# Designing a nanobody against a rubredoxin-like protein

The surface this nanobody covers is a patch of strands and loops, where acidic side chains lie among aromatic, small polar and a few basic ones. It belongs to a rubredoxin-like domain-containing protein from Bacillaceae.

Target sequence: MLSYRFRKEYYYCSSCDEQFTTDELDGSVEPEWYCPKCKENLDIFALDKDEKLVVQRKYPEDLVVGDRIYVVGYGYHGIHKLMNKNKIKKGYALSLLEHGRLEVAKDQWLNIHEGTWNPSNTSIDLNI

Starting binder: QVQLQESGGGLVQPGGSLRLSCAASGRTSRIREMSWFRQAPGKEREFVAVARWKSGKTFYADSVQGRFTVSRDDAKNTVYLQMNSLKPEDTAVYYCAIAEGYSDSPDYDYWGQGTQVTVSA

Computed backbone of the complex, before any changes:
């Protein structure tokens, strides 16, 4: 599963050094994964059980080789480096390191792994 | 890889000033922040100041707030630490450090070799 929503998500723009609530993100998170002020990708600080991740959300058109794609499988989670992207009739074919080939539709958004964080000891001043 | 080159240390009298530089070279595209740390003999390394790479926002340790200023030269990938009103307690080896991406670890990814600052009469 690629278009995965975490249990808790906090939205932060590193260029503006500012957190945004879902209300501040123009009524929808999906098309507004961009900072409403500077339009750079938001860093999404996520919590989901044992997972404490920072991700950015991208459509396949915006993926670049080297992006680390978060994949949720039945009974597992994995982060796989994008090795190659080819346009196909219905979207894109992605070659993922240690996962293989995956076909995605143009509107299939993905979580791109940007790191980890600790809610109790973050250098970013988030309102959690 | 990123390489860091510190400069500007030396001997100065109490109340004096020094300006440290930290130049980053190599692959700098993922830098999230650049920080200054210091370590006095027999003490643990301590945080001094940080500049966030994209926003330019700065933060300071309480012990240096109002006396030290961090600035950045984007064109040169260089961060400066202006140290004013220096005290003997500021005597230490000063290190710059770079964090790339996000981590739940307090460790920085790359460190400079350090530059000695000595504040003595």
């Amino acid at each position: 599963m690629l278009s995965y929503r975490f249990r808790k998500e906090y939205y932060y723009c590193s260029s503006c050094d500012e957190q945004f609530t879902t209300d501040e993100l123009d009524g929808s998170v999906e098309p507004e994964w961009y900072c409403p002020k500077c339009k750079e990708n938001l860093d999404i600080f996520a919590l989901d059980k044992d997972e404490k991740l920072v991700v950015q959300r991208k459509y396949p058109e915006d993926l670049v080789v080297g992006d680390r794609i978060y994949v949720v499988g039945y009974g597992y989670h994995g982060i796989h480096k994008l090795m190659n992207k080819n346009k196909i009739k219905k979207g894109y074919a992605l070659s993922l390191l240690e996962h293989g080939r995956l076909e995605v539709a143009k509107d299939q958004w993905l979580n791109i792994h940007e790191g980890t964080w600790n809610p109790s000891n973050t250098s970013i001043d988030l309102n959690i | 890889q990123v390489q860091l080159q510190e400069s500007g240390g030396g001997l100065v009298q109490p109340g004096g000033s020094l300006r440290l530089s930290c130049a980053a070279s190599g692959r700098t595209s993922r830098i999230r922040e650049m920080s200054w740390f210091r370590q006095a003999p027999g003490k643990e390394r301590e945080f001094v100041a940080v500049a966030r790479w994209k926003s330019g926002k700065t933060f300071y340790a309480d012990s240096v707030q109002g006396r030290f200023t961090v600035s950045r030269d984007d064109a040169k990938n260089t961060v400066y630490l202006q140290m004013n009103s220096l005290k003997p307690e500021d005597t230490a080896v000063y290190y710059c450090a770079i964090a790339e991406g996000y981590s739940d670890s307090p460790d920085y990814d790359y460190w400079g070799q350090g530059t000695q600052v000595t504040v003595s009469a």

All structures and outcomes here are computed, not measured. Numbering is sequential along each chain, with no antibody scheme.

Of the binder's three recognition loops, CDR2 initially reaches target S14, D17, S123 and I124. In CDR3, Y102 lies against target D43, F45 and V54, while the backbone pairs with the target strand at E114 and T116. Each step changes the running best, which is replaced only when a variant improves on it.

## 1. R32->Q

How does binding shift, if at all, with R32->Q?

Prediction: It shifts downward. R32 in CDR1 has no stable contact to lose, and the variant cannot be placed reliably, so the contacts leave the drop unexplained.

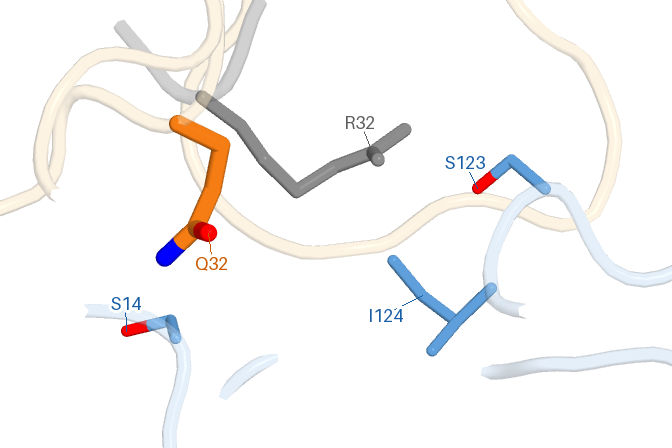
R32->Q near target S14, S123 and I124, with the old side chain gray, the new one orange and target residues blue. In every panel, a dashed line is a polar contact in that particular model; the text counts only contacts that most of the models share.

## 2. R52->K

Before R52->K goes on the order sheet, does it hurt binding?

Prediction: No, it is essentially neutral. In CDR2, R52 forms a salt bridge with target D17, hydrogen-bonds to the S123 backbone and rests on I124. Lysine keeps the positive charge, which may suffice, though its placement is uncertain.

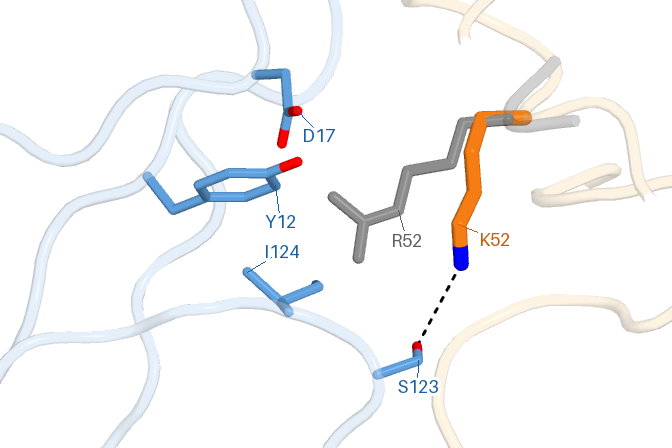
R52->K beside target D17, S123 and I124.

## 3. R52->K and F59->V

How do R52->K and F59->V alter the interaction?

Prediction: They leave it about the same. The lysine only grazes target S123 and I124, suggesting that the arginine's bonds are dispensable. CDR2 position 59 makes no lasting contact with either side chain.

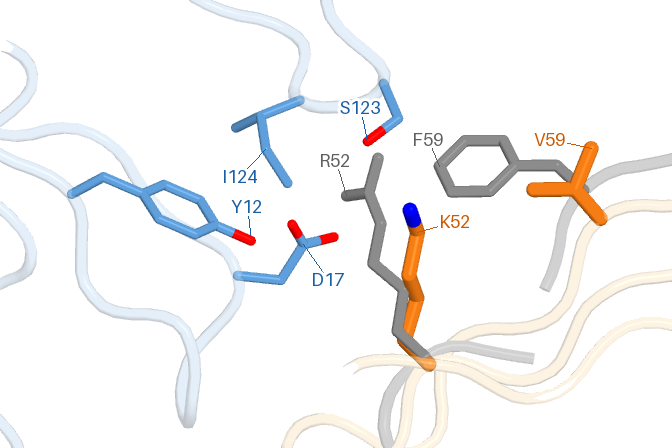
R52->K and F59->V, with target D17, S123 and I124.

## 4. D104->E and P106->G

With D104->E and P106->G, is binding tightened or loosened?

Prediction: Seemingly neither. In CDR3, the longer E104 reaches a salt bridge with target K52, stays against W117 and trades packing on N118 for T116. Binder position 106 has no regular partner before or after. The starting design remains the running best.

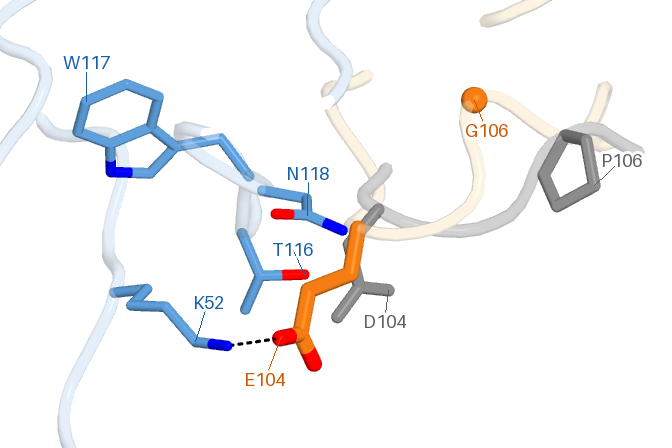
D104->E and P106->G, with target K52, T116, W117 and N118.

## 5. F59->V, G101->R and D104->E

Does binding shift with F59->V, G101->R and D104->E?

Prediction: It shifts upward, and all three changes carry forward. Where CDR3's G101 only brushes target E114, arginine lies against that acid and hydrogen-bonds to H113, despite the target's positive R68 nearby. Binder E104 again pairs with target K52, binder V59 stays unengaged, and binder K54 moves from target S14 to S15.

The arginine is a plausible contributor, since the other changes appear in neutral variants, but no step isolates it.

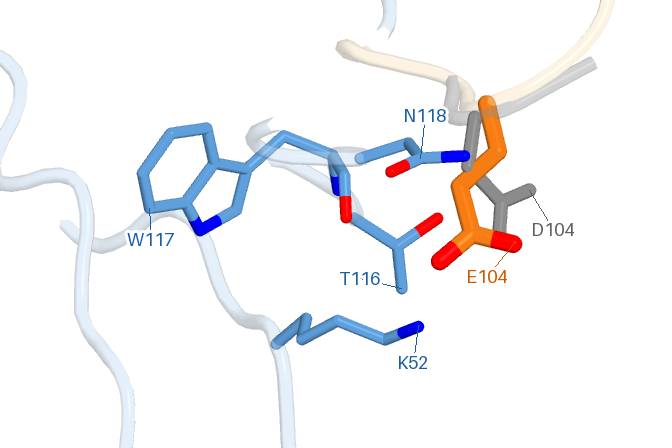
D104->E beside target K52, T116 and W117.

## 6. K54->R

Does K54->R hurt binding?

Prediction: Yes, binding suffers badly. K54 in CDR2 rests on target S15, whereas the arginine variant finds no dependable fit. The charge is unchanged, so the broader guanidinium group may be the wrong shape for this loop.

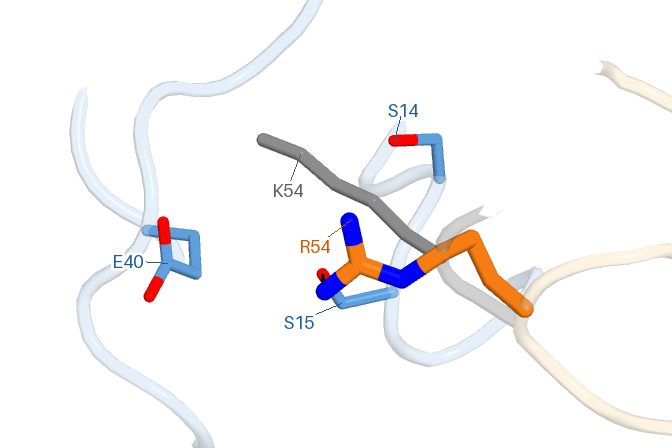
K54->R near target S14, S15 and E40.

## 7. R32->L and R52->K

What do R32->L and R52->K do to the interaction?

Prediction: It is enhanced, and both changes are kept. By now, binder R32 forms salt bridges with target D43 and E114. Leucine gives these up, but binder R30 gains a bridge to target D43 and a hydrogen bond to S14. Binder position 52 loses its hydrogen bond to target S123.

Perhaps R30 serves this acidic patch better than its CDR1 neighbor, although neither change can take sole credit.

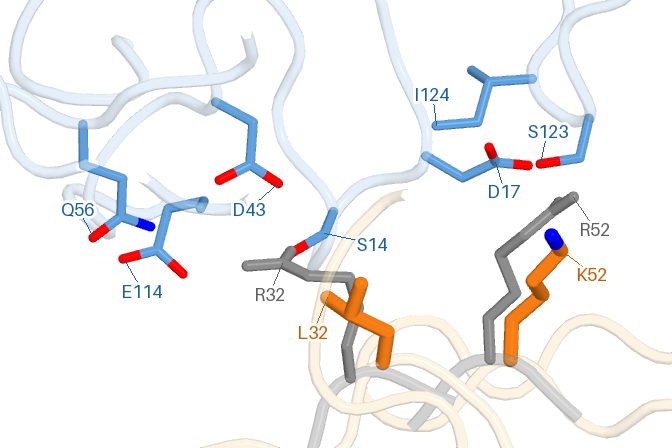
R32->L and R52->K, with target S14, D17, D43, E114 and S123.

## 8. E33->L

Does E33->L tighten or loosen binding?

Prediction: It tightens, by the look of it, giving a new running best. Neither side chain at this CDR1 position holds onto the target. Elsewhere, binder K52 gains a salt bridge with target D17, and binder Y102 meets target L126. The benefit seems indirect, possibly from removing a negative charge near an acidic surface.

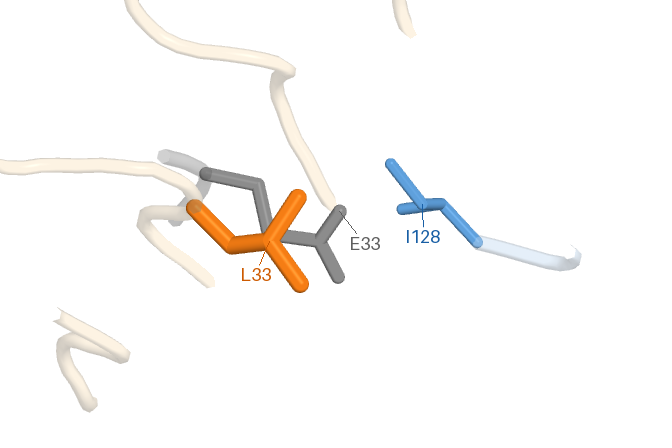
E33->L with target I128.

## 9. S103->T

Which way, if any, does S103->T shift binding?

Prediction: Downward, so serine stays. Both CDR3 residues make the same backbone hydrogen bond with target T116, and the contacts do not explain the loss. Threonine's extra methyl group may be awkward to accommodate.

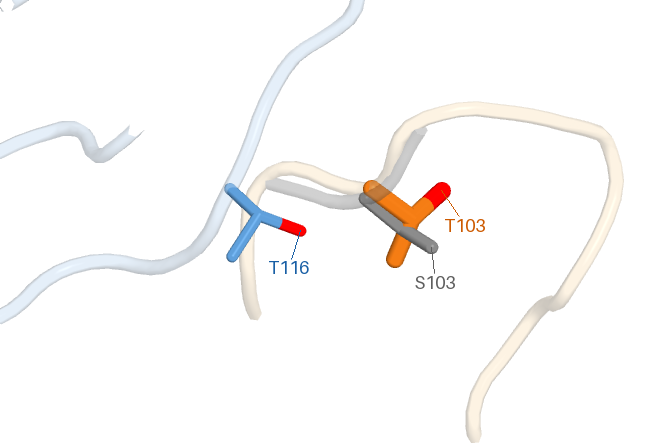
S103->T beside target T116.

## 10. S55->F and R101->N

Would ordering S55->F with R101->N cost any binding?

Prediction: Yes, a great deal. CDR2's small S55 skims target S14, S15 and D17, while binder R101 hydrogen-bonds to target H113 and lies against R68 and E114. The variant has no trustworthy placement. Phenylalanine may crowd the surface, or the short, neutral asparagine may fail to replace arginine.

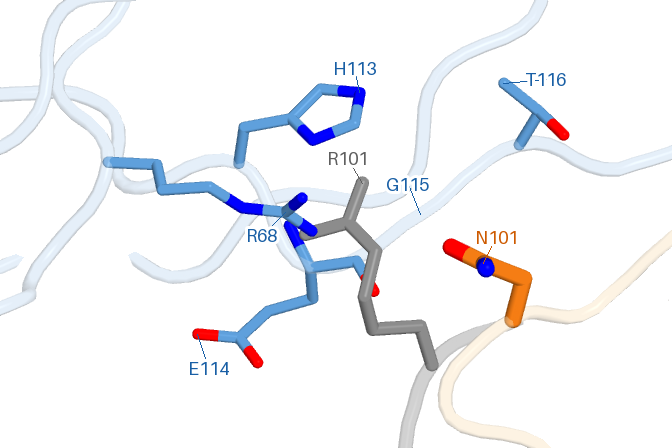
R101->N near target R68, H113 and E114.

## 11. K54->A and Y102->L

How is the interaction altered by K54->A and Y102->L?

Prediction: It is greatly diminished, with no clear bound arrangement. Alanine lacks the length that lays binder K54 against target S14 and S15. Leucine lacks both the hydroxyl suited to target D43 and the flat ring suited to target F45 and V54. Either loss could be responsible.

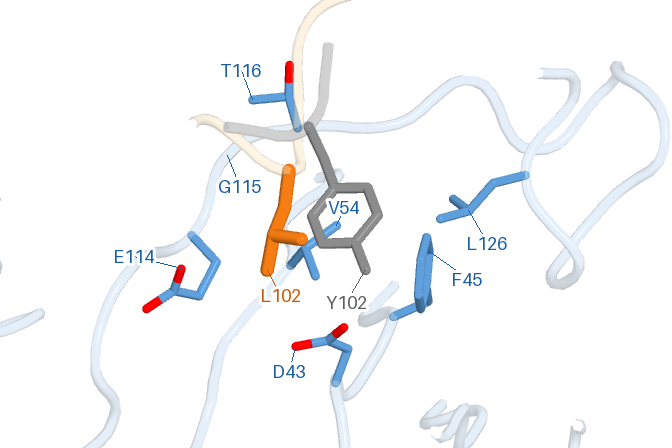
Y102->L laid onto the earlier design's pose, with target D43, F45 and V54.

## 12. V59->A, R101->V and Y102->R

With V59->A, R101->V and Y102->R, is binding tighter or looser?

Prediction: Much looser, it appears, and the geometry is unresolved. Binder V59 has no persistent contact, so suspicion falls on CDR3. Valine cannot make arginine's side-chain hydrogen bonds to target H113, and replacing the tyrosine would bring a charge toward the target's nonpolar F45 and V54.

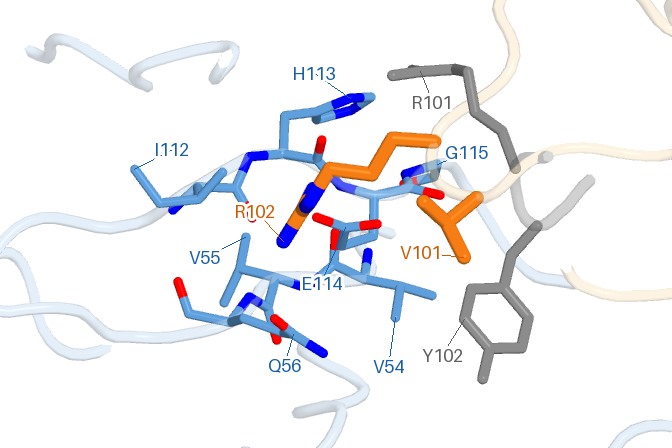
R101->V and Y102->R laid onto the earlier design's pose, with target V54, H113 and E114.

## 13. L33->Q, S103->D and E104->F

How does binding shift with L33->Q, S103->D and E104->F?

Prediction: Sharply downward, with no reliable model of the complex. Phenylalanine cannot keep the glutamate's salt bridge to target K52, and aspartate adds charge where the binder's backbone pairs with target T116. Binder L33 has no firm contact, but step 8 shows that this position can matter too.

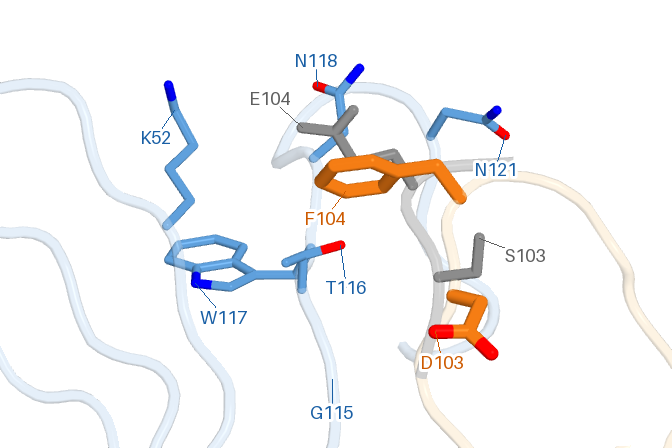
S103->D and E104->F near target K52, T116 and W117.

## 14. R30->S, L33->P and R101->K

Do R30->S, L33->P and R101->K harm binding?

Prediction: Yes, severely, and the binder's position becomes uncertain. Serine cannot reproduce the salt bridges from binder R30 to target D43 and E114. Proline may distort CDR1, and lysine may miss arginine's hydrogen bonds to target H113. These effects cannot be separated.

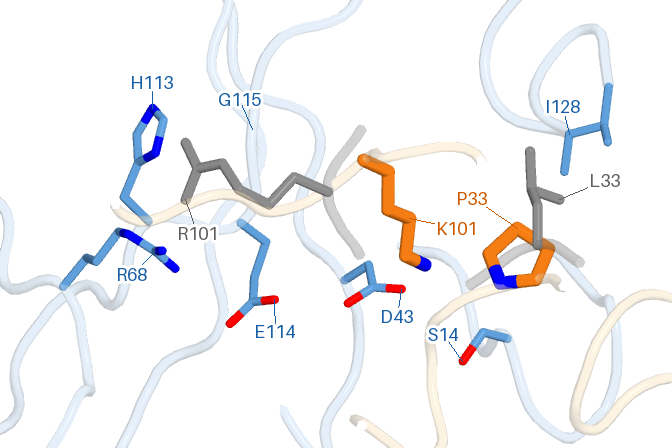
R101->K and L33->P laid onto the earlier design's pose, with target D43, R68, H113 and E114.

## 15. L33->Y and P106->G

How do L33->Y and P106->G affect the interaction?

Prediction: It is enhanced, and both join the running best. Unlike leucine, binder Y33 just reaches target D125 and L126, while binder position 106 still has no steady partner. Binder E104 gains backbone hydrogen bonding with target T116, and binder K57 settles against target D17, though binder Y102 leaves target L126.

Tyrosine's reach or glycine's flexibility may help seat the loops.

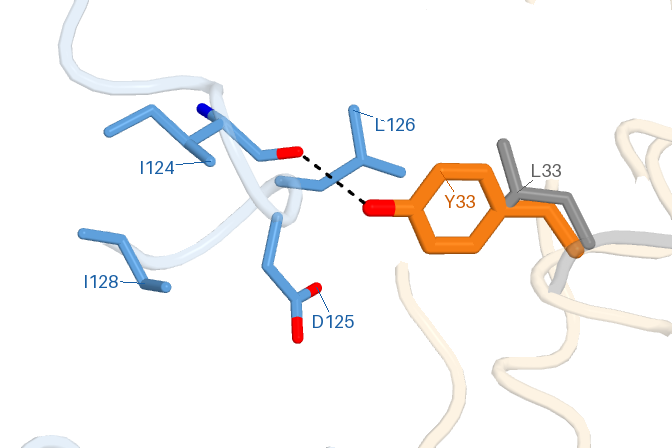
L33->Y near target I124, D125, L126 and I128.

## 16. Y102->K

Is binding tightened or loosened by Y102->K?

Prediction: Greatly loosened, with no convincing fit. Binder Y102 hydrogen-bonds to target D43 and nestles against F45, V54, E114 and G115. This lone change shows that the side chain matters, probably because a flexible, charged lysine cannot fill the space of an aromatic ring.

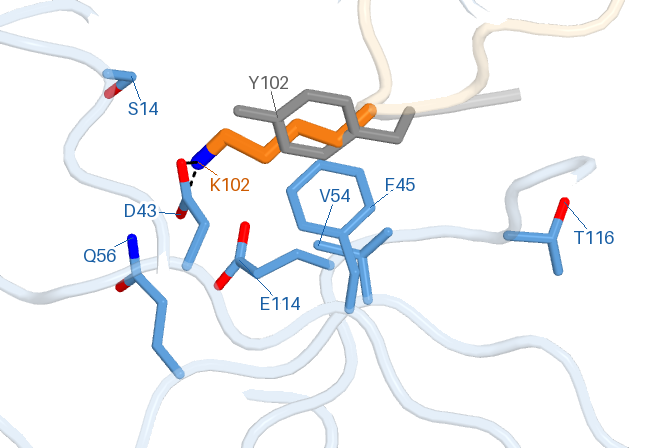
Y102->K among target D43, F45, V54 and E114.

## 17. R30->H, Y102->F and E104->S

What shift in binding, if any, follows R30->H, Y102->F and E104->S?

Prediction: A large downward one, leaving the new contacts uncertain. Mostly neutral histidine is a poorer partner for target D43 and E114, phenylalanine has no hydroxyl for target D43, and serine cannot form a salt bridge with target K52. Keeping the aromatic ring is not enough in this combination.

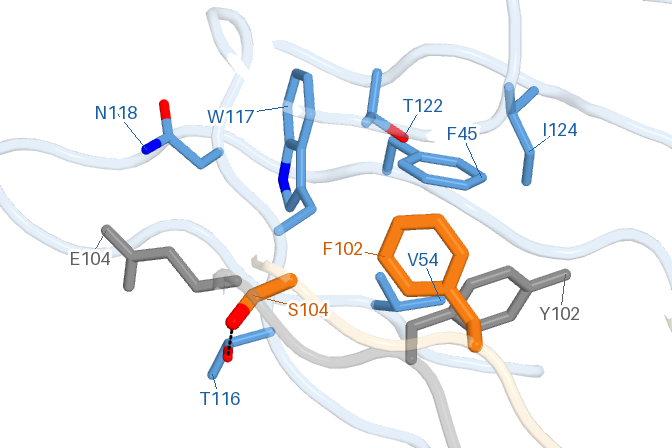
Y102->F and E104->S, with target F45, V54, T116 and W117.

## The final design and what the target favors

The best design comes from step 15 and is predicted to bind far better than the start. It carries R32->L, E33->Y, R52->K, F59->V, G101->R, D104->E and P106->G.

Final binder: QVQLQESGGGLVQPGGSLRLSCAASGRTSRILYMSWFRQAPGKEREFVAVAKWKSGKTVYADSVQGRFTVSRDDAKNTVYLQMNSLKPEDTAVYYCAIAERYSESGDYDYWGQGTQVTVSA

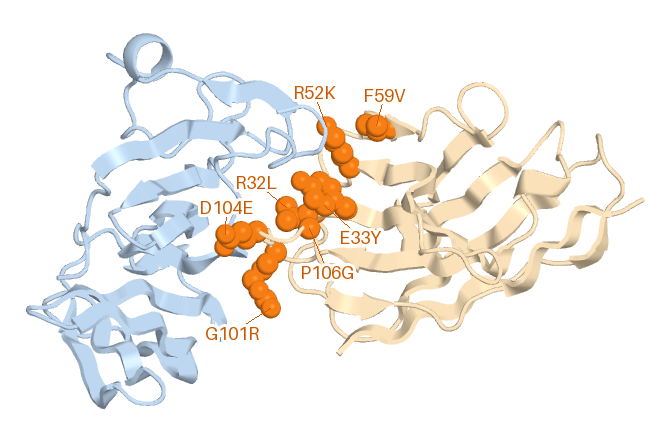
The final complex, with the target pale blue, the binder pale orange and side chains that differ from the start as orange spheres.

The predictions favor a CDR3 whose backbone pairs with the target strand at E114 and T116. In the confidently modelled final interface, binder Y102 supplies a ring for target F45 and V54 and a hydrogen bond for D43. Around it, binder R101 lies on target E114, binder S103 stays small, and binder E104 offers an acid to target K52.

They also favor positive side chains facing the target's acids: binder R30 for target D43 and E114, binder K52 for target D17 and D125, binder K54 for target E40, and binder K57 for target D17. At binder position 33, the better designs carry leucine or tyrosine.

The single changes to avoid are R32->Q, K54->R, S103->T and Y102->K, so even a conservative swap can be costly. Replacing binder R30, R101 or E104 is also disfavored, though that evidence comes only from combined changes.